# Designing a minibinder for a loop-rich site on a DUF371 protein

How does a small protein grip a surface made mostly of polar loops? Charged and hydrogen-bonding groups are comfortable in water, so a binder has to compensate for each one it buries. That is the problem posed by this site on a DUF371 domain-containing protein from Methanobacteriaceae, where histidines, arginines and acids mix with a few nonpolar side chains.

Target sequence: MNFEIMARGHPNVSSIHKSTFEITKDKSLTKAGDCIIGLDMNKSMLDFPEDFKNKLQSSSTKVTVQLKTDNGYDEIHGRGDSNLELSHETDMVIRKSTFTCNRTLMVEADKAACDLNRDLIEDLINGKRLYVNIILD

Starting binder, 69 residues: QNYTEAEVKALLKRKHKEMKEALKNGDSARVQKLFADMKALFAQYPGVSQNDIDDDGPDMYDLADIANQ

Modelled complex:
Amino acid sequence: MNFEIMARGHPNVSSIHKSTFEITKDKSLTKAGDCIIGLDMNKSMLDFPEDFKNKLQSSSTKVTVQLKTDNGYDEIHGRGDSNLELSHETDMVIRKSTFTCNRTLMVEADKAACDLNRDLIEDLINGKRLYVNIILD
Amino acid sequence: QNYTEAEVKALLKRKHKEMKEALKNGDSARVQKLFADMKALFAQYPGVSQNDIDDDGPDMYDLADIANQ
Repeated sequence: MNFEIMARGHPNVSSIHKSTFEITKDKSLTKAGDCIIGLDMNKSMLDFPEDFKNKLQSSSTKVTVQLKTDNGYDEIHGRGDSNLELSHETDMVIRKSTFTCNRTLMVEADKAACDLNRDLIEDLINGKRLYVNIILD
Repeated sequence: QNYTEAEVKALLKRKHKEMKEALKNGDSARVQKLFADMKALFAQYPGVSQNDIDDDGPDMYDLADIANQ
């Protein structure tokens, strides 16, 4: 079961945050947003089909996020959680911690912004297209 | 204003702690003001990042979002 999102980079992407990374529907980014790696995403968590959302709302569900650009690739592994709301209109946050709120996509992720492939981040700093694939097992 | 990086980090840490306290007290307006203050400081001092103030709990964006719910 998977869900695909397209986003884009931005010159202010730094990807240095040690605990999360984020993809958003917002179109602007200041340097303060050091967890945000992708902007202008074409879909949000509100667009998840009901069966995808239900599966993600279980702590036993393994979640893989694949990130791809022209020159970079990364995979992030973690889990769903029964407390996920999946209800934020614009933001989607991947967390190393177990903290849940309406922005949270997944918890216990093995990578945060600072851990992501630097070829991927360089493409995003150059404003390139980001392909996001969310895979539930 | 001409804060050193150390002074800005201390100020941001204090504002982050104040955001947590304001959220506990249900003072959403204060949470939003502190959020805006912190964003302005990050914009003025690009050598400082959330990693310099992070405490493994909810970050400033999480706190601001919770206050809006």

All structures and binding effects described here come from computation, not experiment. Each step makes substitutions in the parent, meaning the best binder so far.

## The binder's loop and third helix

Step 1 combines Q50K, P58V and D62E, and predicted affinity decreases. In the parent's loop, Q50 hydrogen-bonds to target A32 and D34, and P58 rests against target F99. In helix 3, D62 forms salt bridges with target R95 and R103. The variant cannot be placed reliably on the target, so its contacts are unknown, and no single substitution can be blamed.

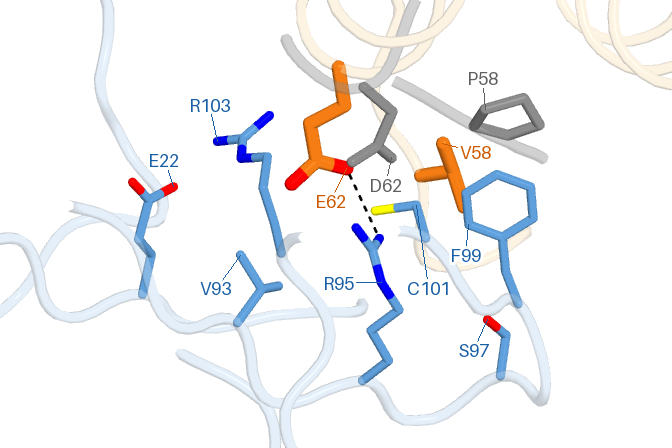
Binder D62E and P58V near target R95, F99 and R103, with old side chains gray, new ones orange and target residues blue. Only one of the repeated predictions is pictured each time, with dashes for its possible hydrogen bonds; only those that persist from model to model count as bonds in the text.

Step 2, D65Y, lowers predicted affinity. The aspartate in helix 3 hydrogen-bonds to target H88 and lies against target R103. A bulky ring may fit poorly in this polar spot, though there is no dependable model of the complex to confirm that.

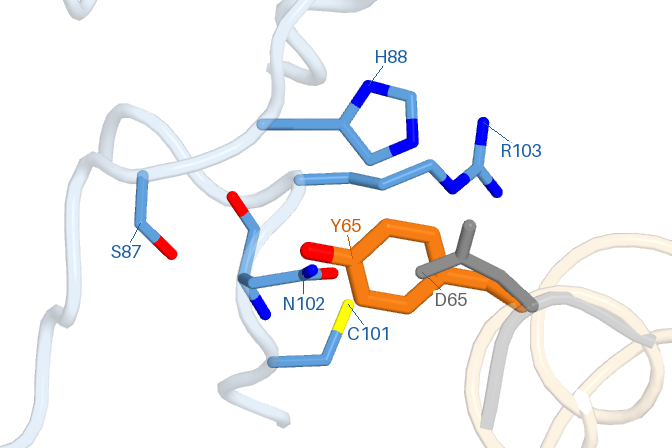
Binder D65Y, overlaid on the parent's pose, near target H88, N102 and R103.

In step 3, S49Q, Y61A and D62S together reduce predicted affinity. Binder S49 and Y61 only graze the target, whereas D62 pairs with target R95 and R103. Serine cannot supply that charge, which makes it a reasonable suspect, but the substitutions are confounded and the binding mode is uncertain.

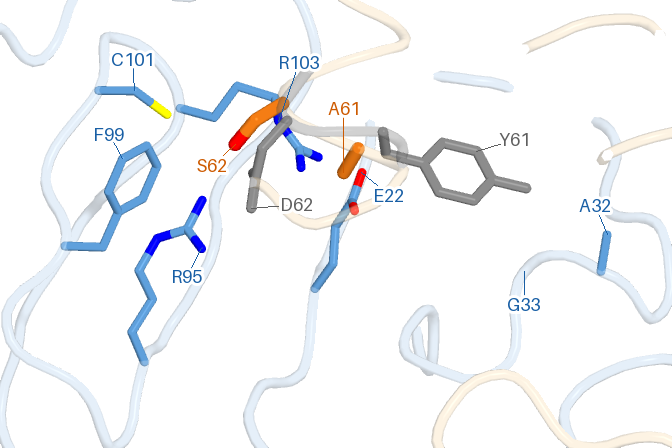
Binder D62S and Y61A, overlaid on the parent's pose, near target A32, G33, R95 and R103.

Step 4 makes Y61V alone, and predicted affinity falls. The tyrosine in helix 3 lightly brushes target A32, G33 and R103, while the valine variant has no trustworthy placement. Valine is shorter and branches close to the backbone, so it could lose reach or suit the helix less well.

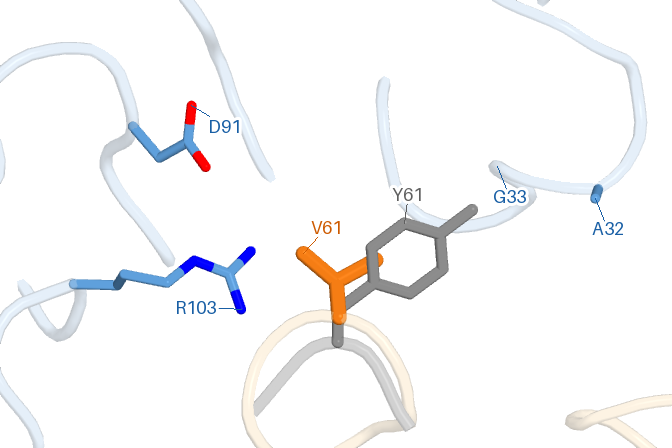
Binder Y61V beside target A32, G33 and R103.

With D62K in step 5, predicted affinity decreases. Lysine puts a positive charge where a carboxylate pairs with target R95 and R103. Attraction probably becomes repulsion, although the variant's contacts remain unresolved.

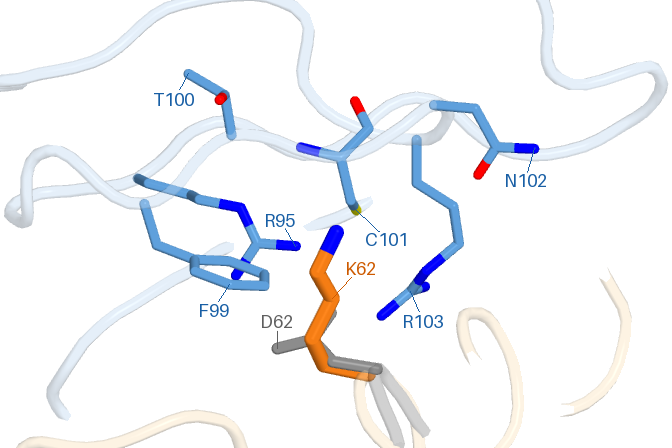
Binder D62K, overlaid on the parent's pose, near target R95, F99 and R103.

Step 6 introduces D54V, which weakens predicted affinity. This loop aspartate hydrogen-bonds to target H17, something a valine side chain cannot do. Losing that bond is a plausible cause, but no convincing bound structure emerges.

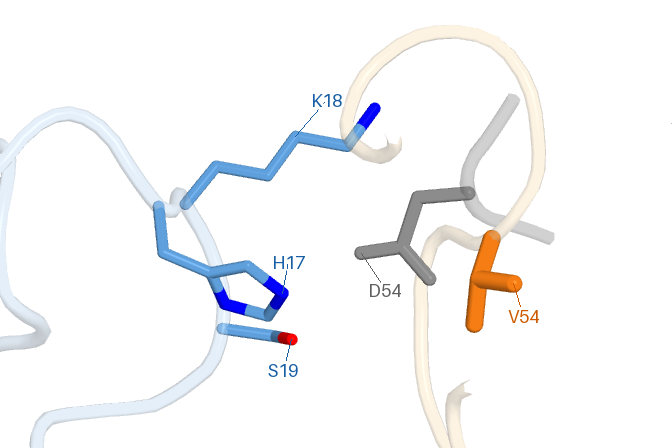
Binder D54V next to target H17, K18 and S19.

Q69L, in step 7, brings a decrease in predicted affinity. The binder's terminal glutamine hydrogen-bonds to target N102. Leucine is similar in size but lacks the amide, so polarity may matter here. Where this variant would sit is unclear.

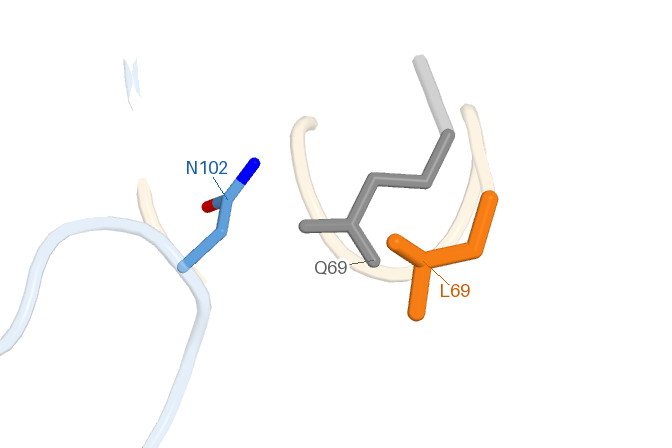
Binder Q69L beside target N102.

## Around target A32, H17 and R103

Step 8 is Y61F, and predicted affinity increases. Where tyrosine only skims the surface, phenylalanine settles against target A32 and G33, although binder Q50 loses its hydrogen bond to the A32 backbone. Taken with the valine result, this suggests that the ring is useful and the hydroxyl a burden, perhaps because it is costly to remove from water. F61 is carried forward.

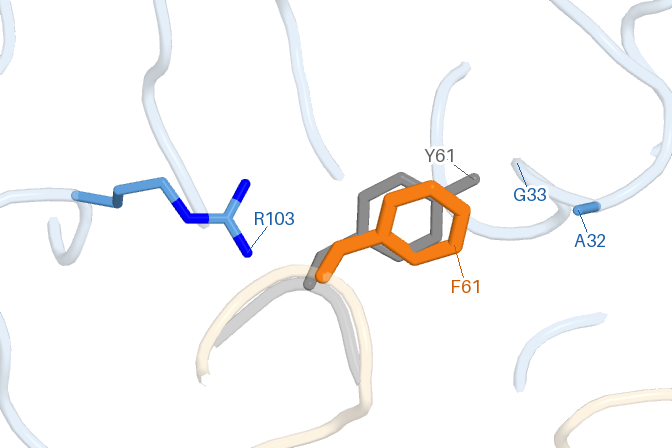
Binder Y61F alongside target A32, G33 and R103.

Step 9 applies Q50L to this new parent, and predicted affinity drops. Binder Q50 still touches target D34 and hydrogen-bonds to it. A hydrocarbon side chain is probably a poor neighbor for that acid, though the leucine variant yields no reliable complex to inspect.

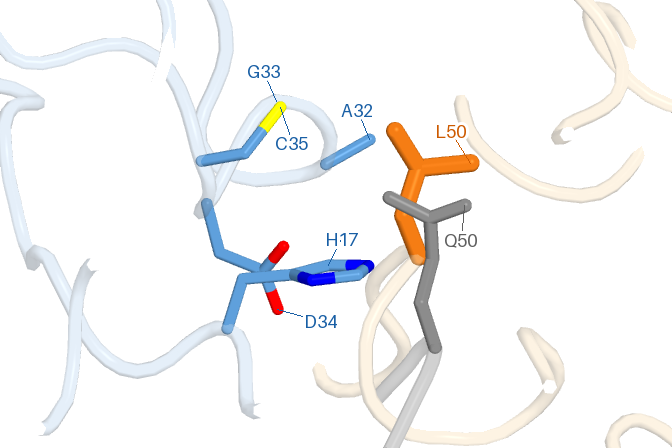
Binder Q50L near target H17, A32 and D34.

In step 10, D59T produces a large increase in predicted affinity. The loop aspartate forms a salt bridge with target R103, while threonine makes only glancing contact with R103 and target H17. The contacts do not explain the gain. One possibility is that removing a charge eases repulsion within a very acidic stretch of the binder. T59 joins the parent.

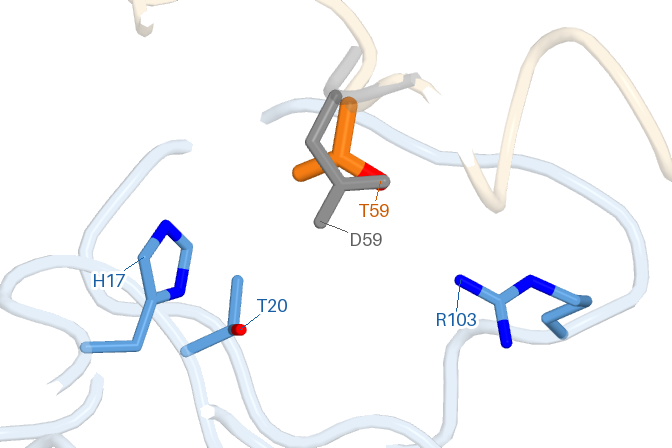
Binder D59T with target H17, T20 and R103.

## The target's H88 region and the binder's loop

Step 11, D65S, leaves predicted affinity essentially unchanged. Serine keeps the hydrogen bond to target H88 and the contact with R103, adds a bond to target N102, and removes a negative charge near target D91. Binder Q50 regains its bond to target A32, and binder D62 and I66 now meet target C101. However, binder D54 no longer nestles against target H17, and binder Q69 loses its bond to N102. These changes may cancel out, and the parent keeps D65.

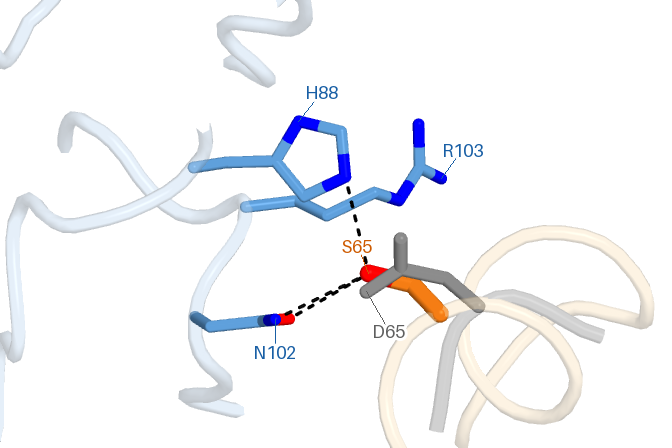
Binder D65S among target H88, N102 and R103.

Step 12 brings N51E, D54Y and D65K, and predicted affinity decreases sharply. In the parent, N51 hydrogen-bonds to the backbone of target I16 and K18, D54 to target H17, and D65 to target H88. Each replacement is larger and alters the charge, so any could disrupt these close polar contacts. The variant's arrangement is too uncertain to say which.

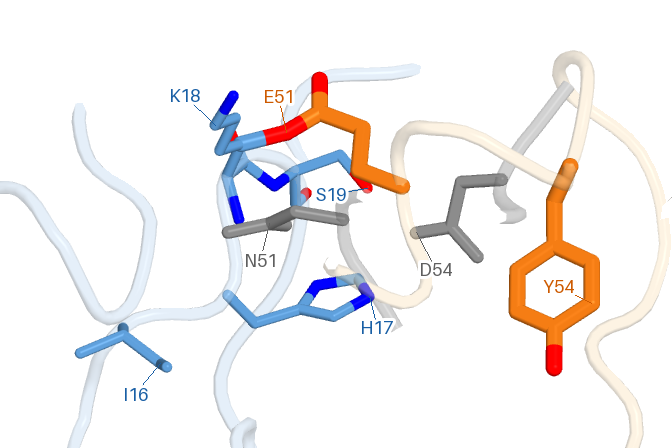
Binder N51E and D54Y near target I16, H17, K18 and S19.

K39M, Q50Y and D65Y make up step 13, with a large loss of predicted affinity. Binder K39, in helix 2, hardly reaches target A32, whereas Q50 and D65 hydrogen-bond to target D34 and H88, respectively. D65Y is unfavorable alone in step 2 and may contribute, but the other substitutions are not cleared, and no credible pose is available.

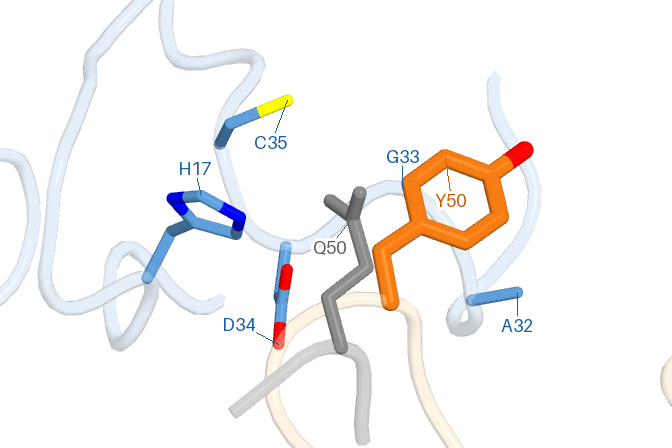
Binder Q50Y beside target H17, A32 and D34.

Step 14 combines V48I, S49I and D65S, and predicted affinity rises. Binder I49 lies against target I16, A32 and D34, where serine made only faint contact. I48 just reaches target A32, while valine had no steady contact. S65 again bonds to target H88 and N102. Binder Q50 trades its contacts with target D34 for a backbone-to-backbone bond with A32, and the backbone of binder N51 takes up D34.

Since D65S alone is neutral on this parent, the gain probably involves the isoleucines, with I49 the likelier contributor because it covers nonpolar surface. Neither is tested alone. All three substitutions are carried forward.

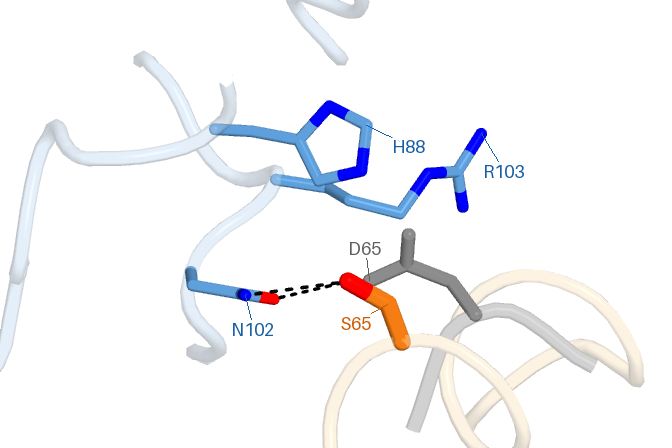
Binder D65S with target H88, N102 and R103.

## The target's H17 and A32 loops

Step 15 tries D54V on the updated parent, and predicted affinity falls steeply. Binder D54 both leans on target H17 and hydrogen-bonds to it. As in step 6, the valine variant cannot be positioned with confidence, and the result suggests that this spot needs a polar partner.

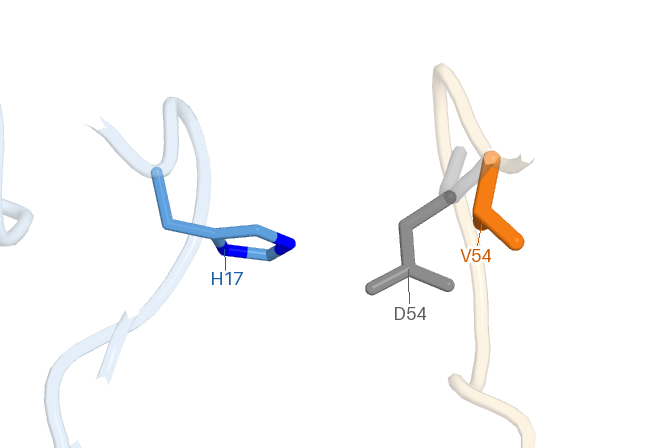
Binder D54V beside target H17.

In step 16, Q50A greatly decreases predicted affinity. Both glutamine and alanine make the backbone-to-backbone hydrogen bond with target A32, so the contacts leave the loss unexplained. The glutamine side chain might help shape the binder's loop.

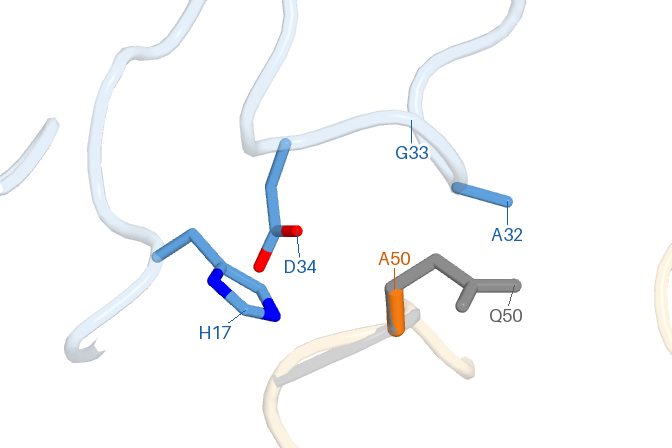
Binder Q50A near target H17, A32, G33 and D34.

Step 17, D54S, causes a large decrease in predicted affinity. Serine still hydrogen-bonds to target H17 but lacks the aspartate's snug contact with it. With valine also disfavored, a hydrogen bond alone seems insufficient, and the carboxylate's charge or shape probably matters.

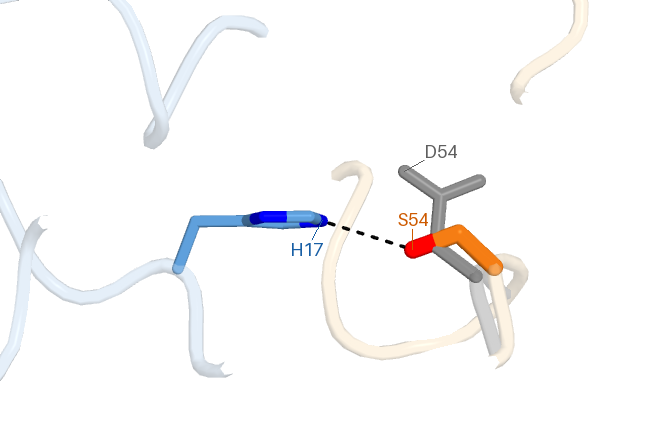
Binder D54S next to target H17.

## Helix 3 and the target's C101–R103 stretch

Step 18 makes F61D, and predicted affinity is much lower. In this parent F61 only brushes target R103, as does the aspartate. Binder T59 gains a hydrogen bond to R103, while binder D54 loses its close fit against target H17. Direct contacts at position 61 explain little. The ring may support the binder's own structure, or another acid may strain an already negative region.

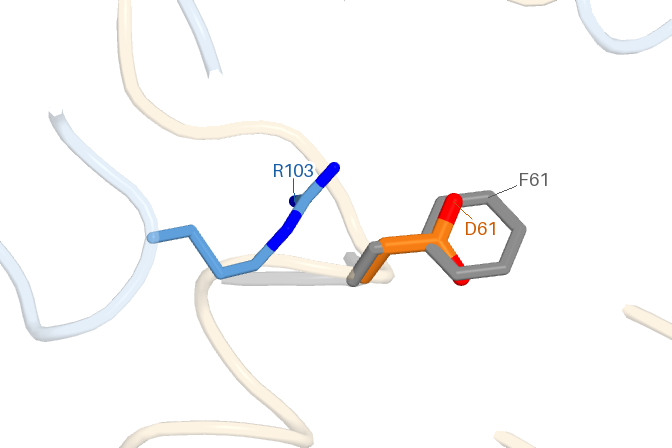
Binder F61D near target R103.

With D55H, F61Y and I66N in step 19, predicted affinity decreases markedly. The parent's D55 bonds through its backbone to target S19, F61 grazes target R103, and I66 sits against target C101. F61Y reverses the favorable substitution of step 8, and I66N makes a nonpolar contact polar, but the variant has no well-defined pose and the effects cannot be separated.

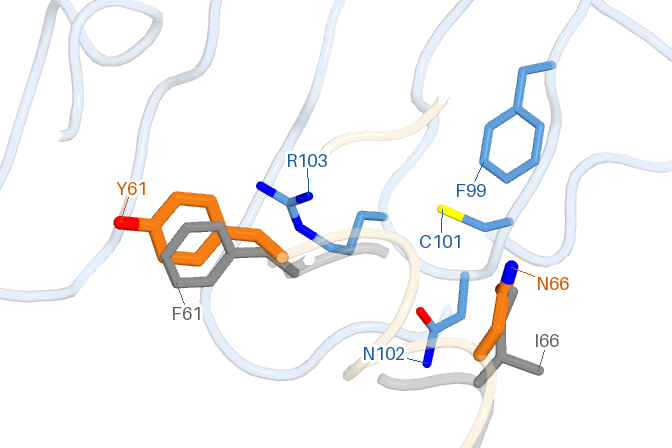
Binder I66N and F61Y near target F99, C101, N102 and R103.

## What this target wants from a binder

The best design is the one from step 14, carrying V48I, S49I, D59T, Y61F and D65S. Its predicted affinity is far above that of the starting binder, and its interface is modelled with confidence.

Final sequence: QNYTEAEVKALLKRKHKEMKEALKNGDSARVQKLFADMKALFAQYPGIIQNDIDDDGPTMFDLASIANQ

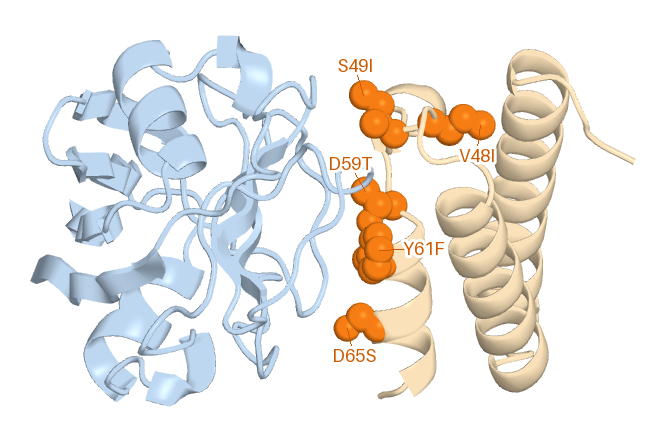
The whole final complex, with the target pale blue, the binder pale orange and side chains that differ from the start as orange spheres.

The predictions favor acids in specific places: binder D54 against target H17, and binder D62 paired with target R95 and R103. They also favor keeping glutamine at binder positions 50 and 69. Binder N51 ties the loop to the backbone of target I16 and K18, though it is never changed alone. Position 65, facing target H88, suits a small polar side chain, either aspartate or serine.

Nonpolar contacts surround this network in the model, with binder F42 and I49 at target A32, P58 at target F99, and I66 at target C101, although their individual contributions are untested. Phenylalanine is the preferred residue among those tried at binder position 61, and neutral threonine is strongly preferred to aspartate at 59, even at the cost of a salt bridge.

The predictions argue against reversing the charge at binder position 62, putting tyrosine at 65, removing the ring at 61, or swapping the polar side chains at 50, 54 and 69 for hydrocarbons. Trimming a side chain is also risky even when its residue keeps a hydrogen bond, as Q50A and D54S show.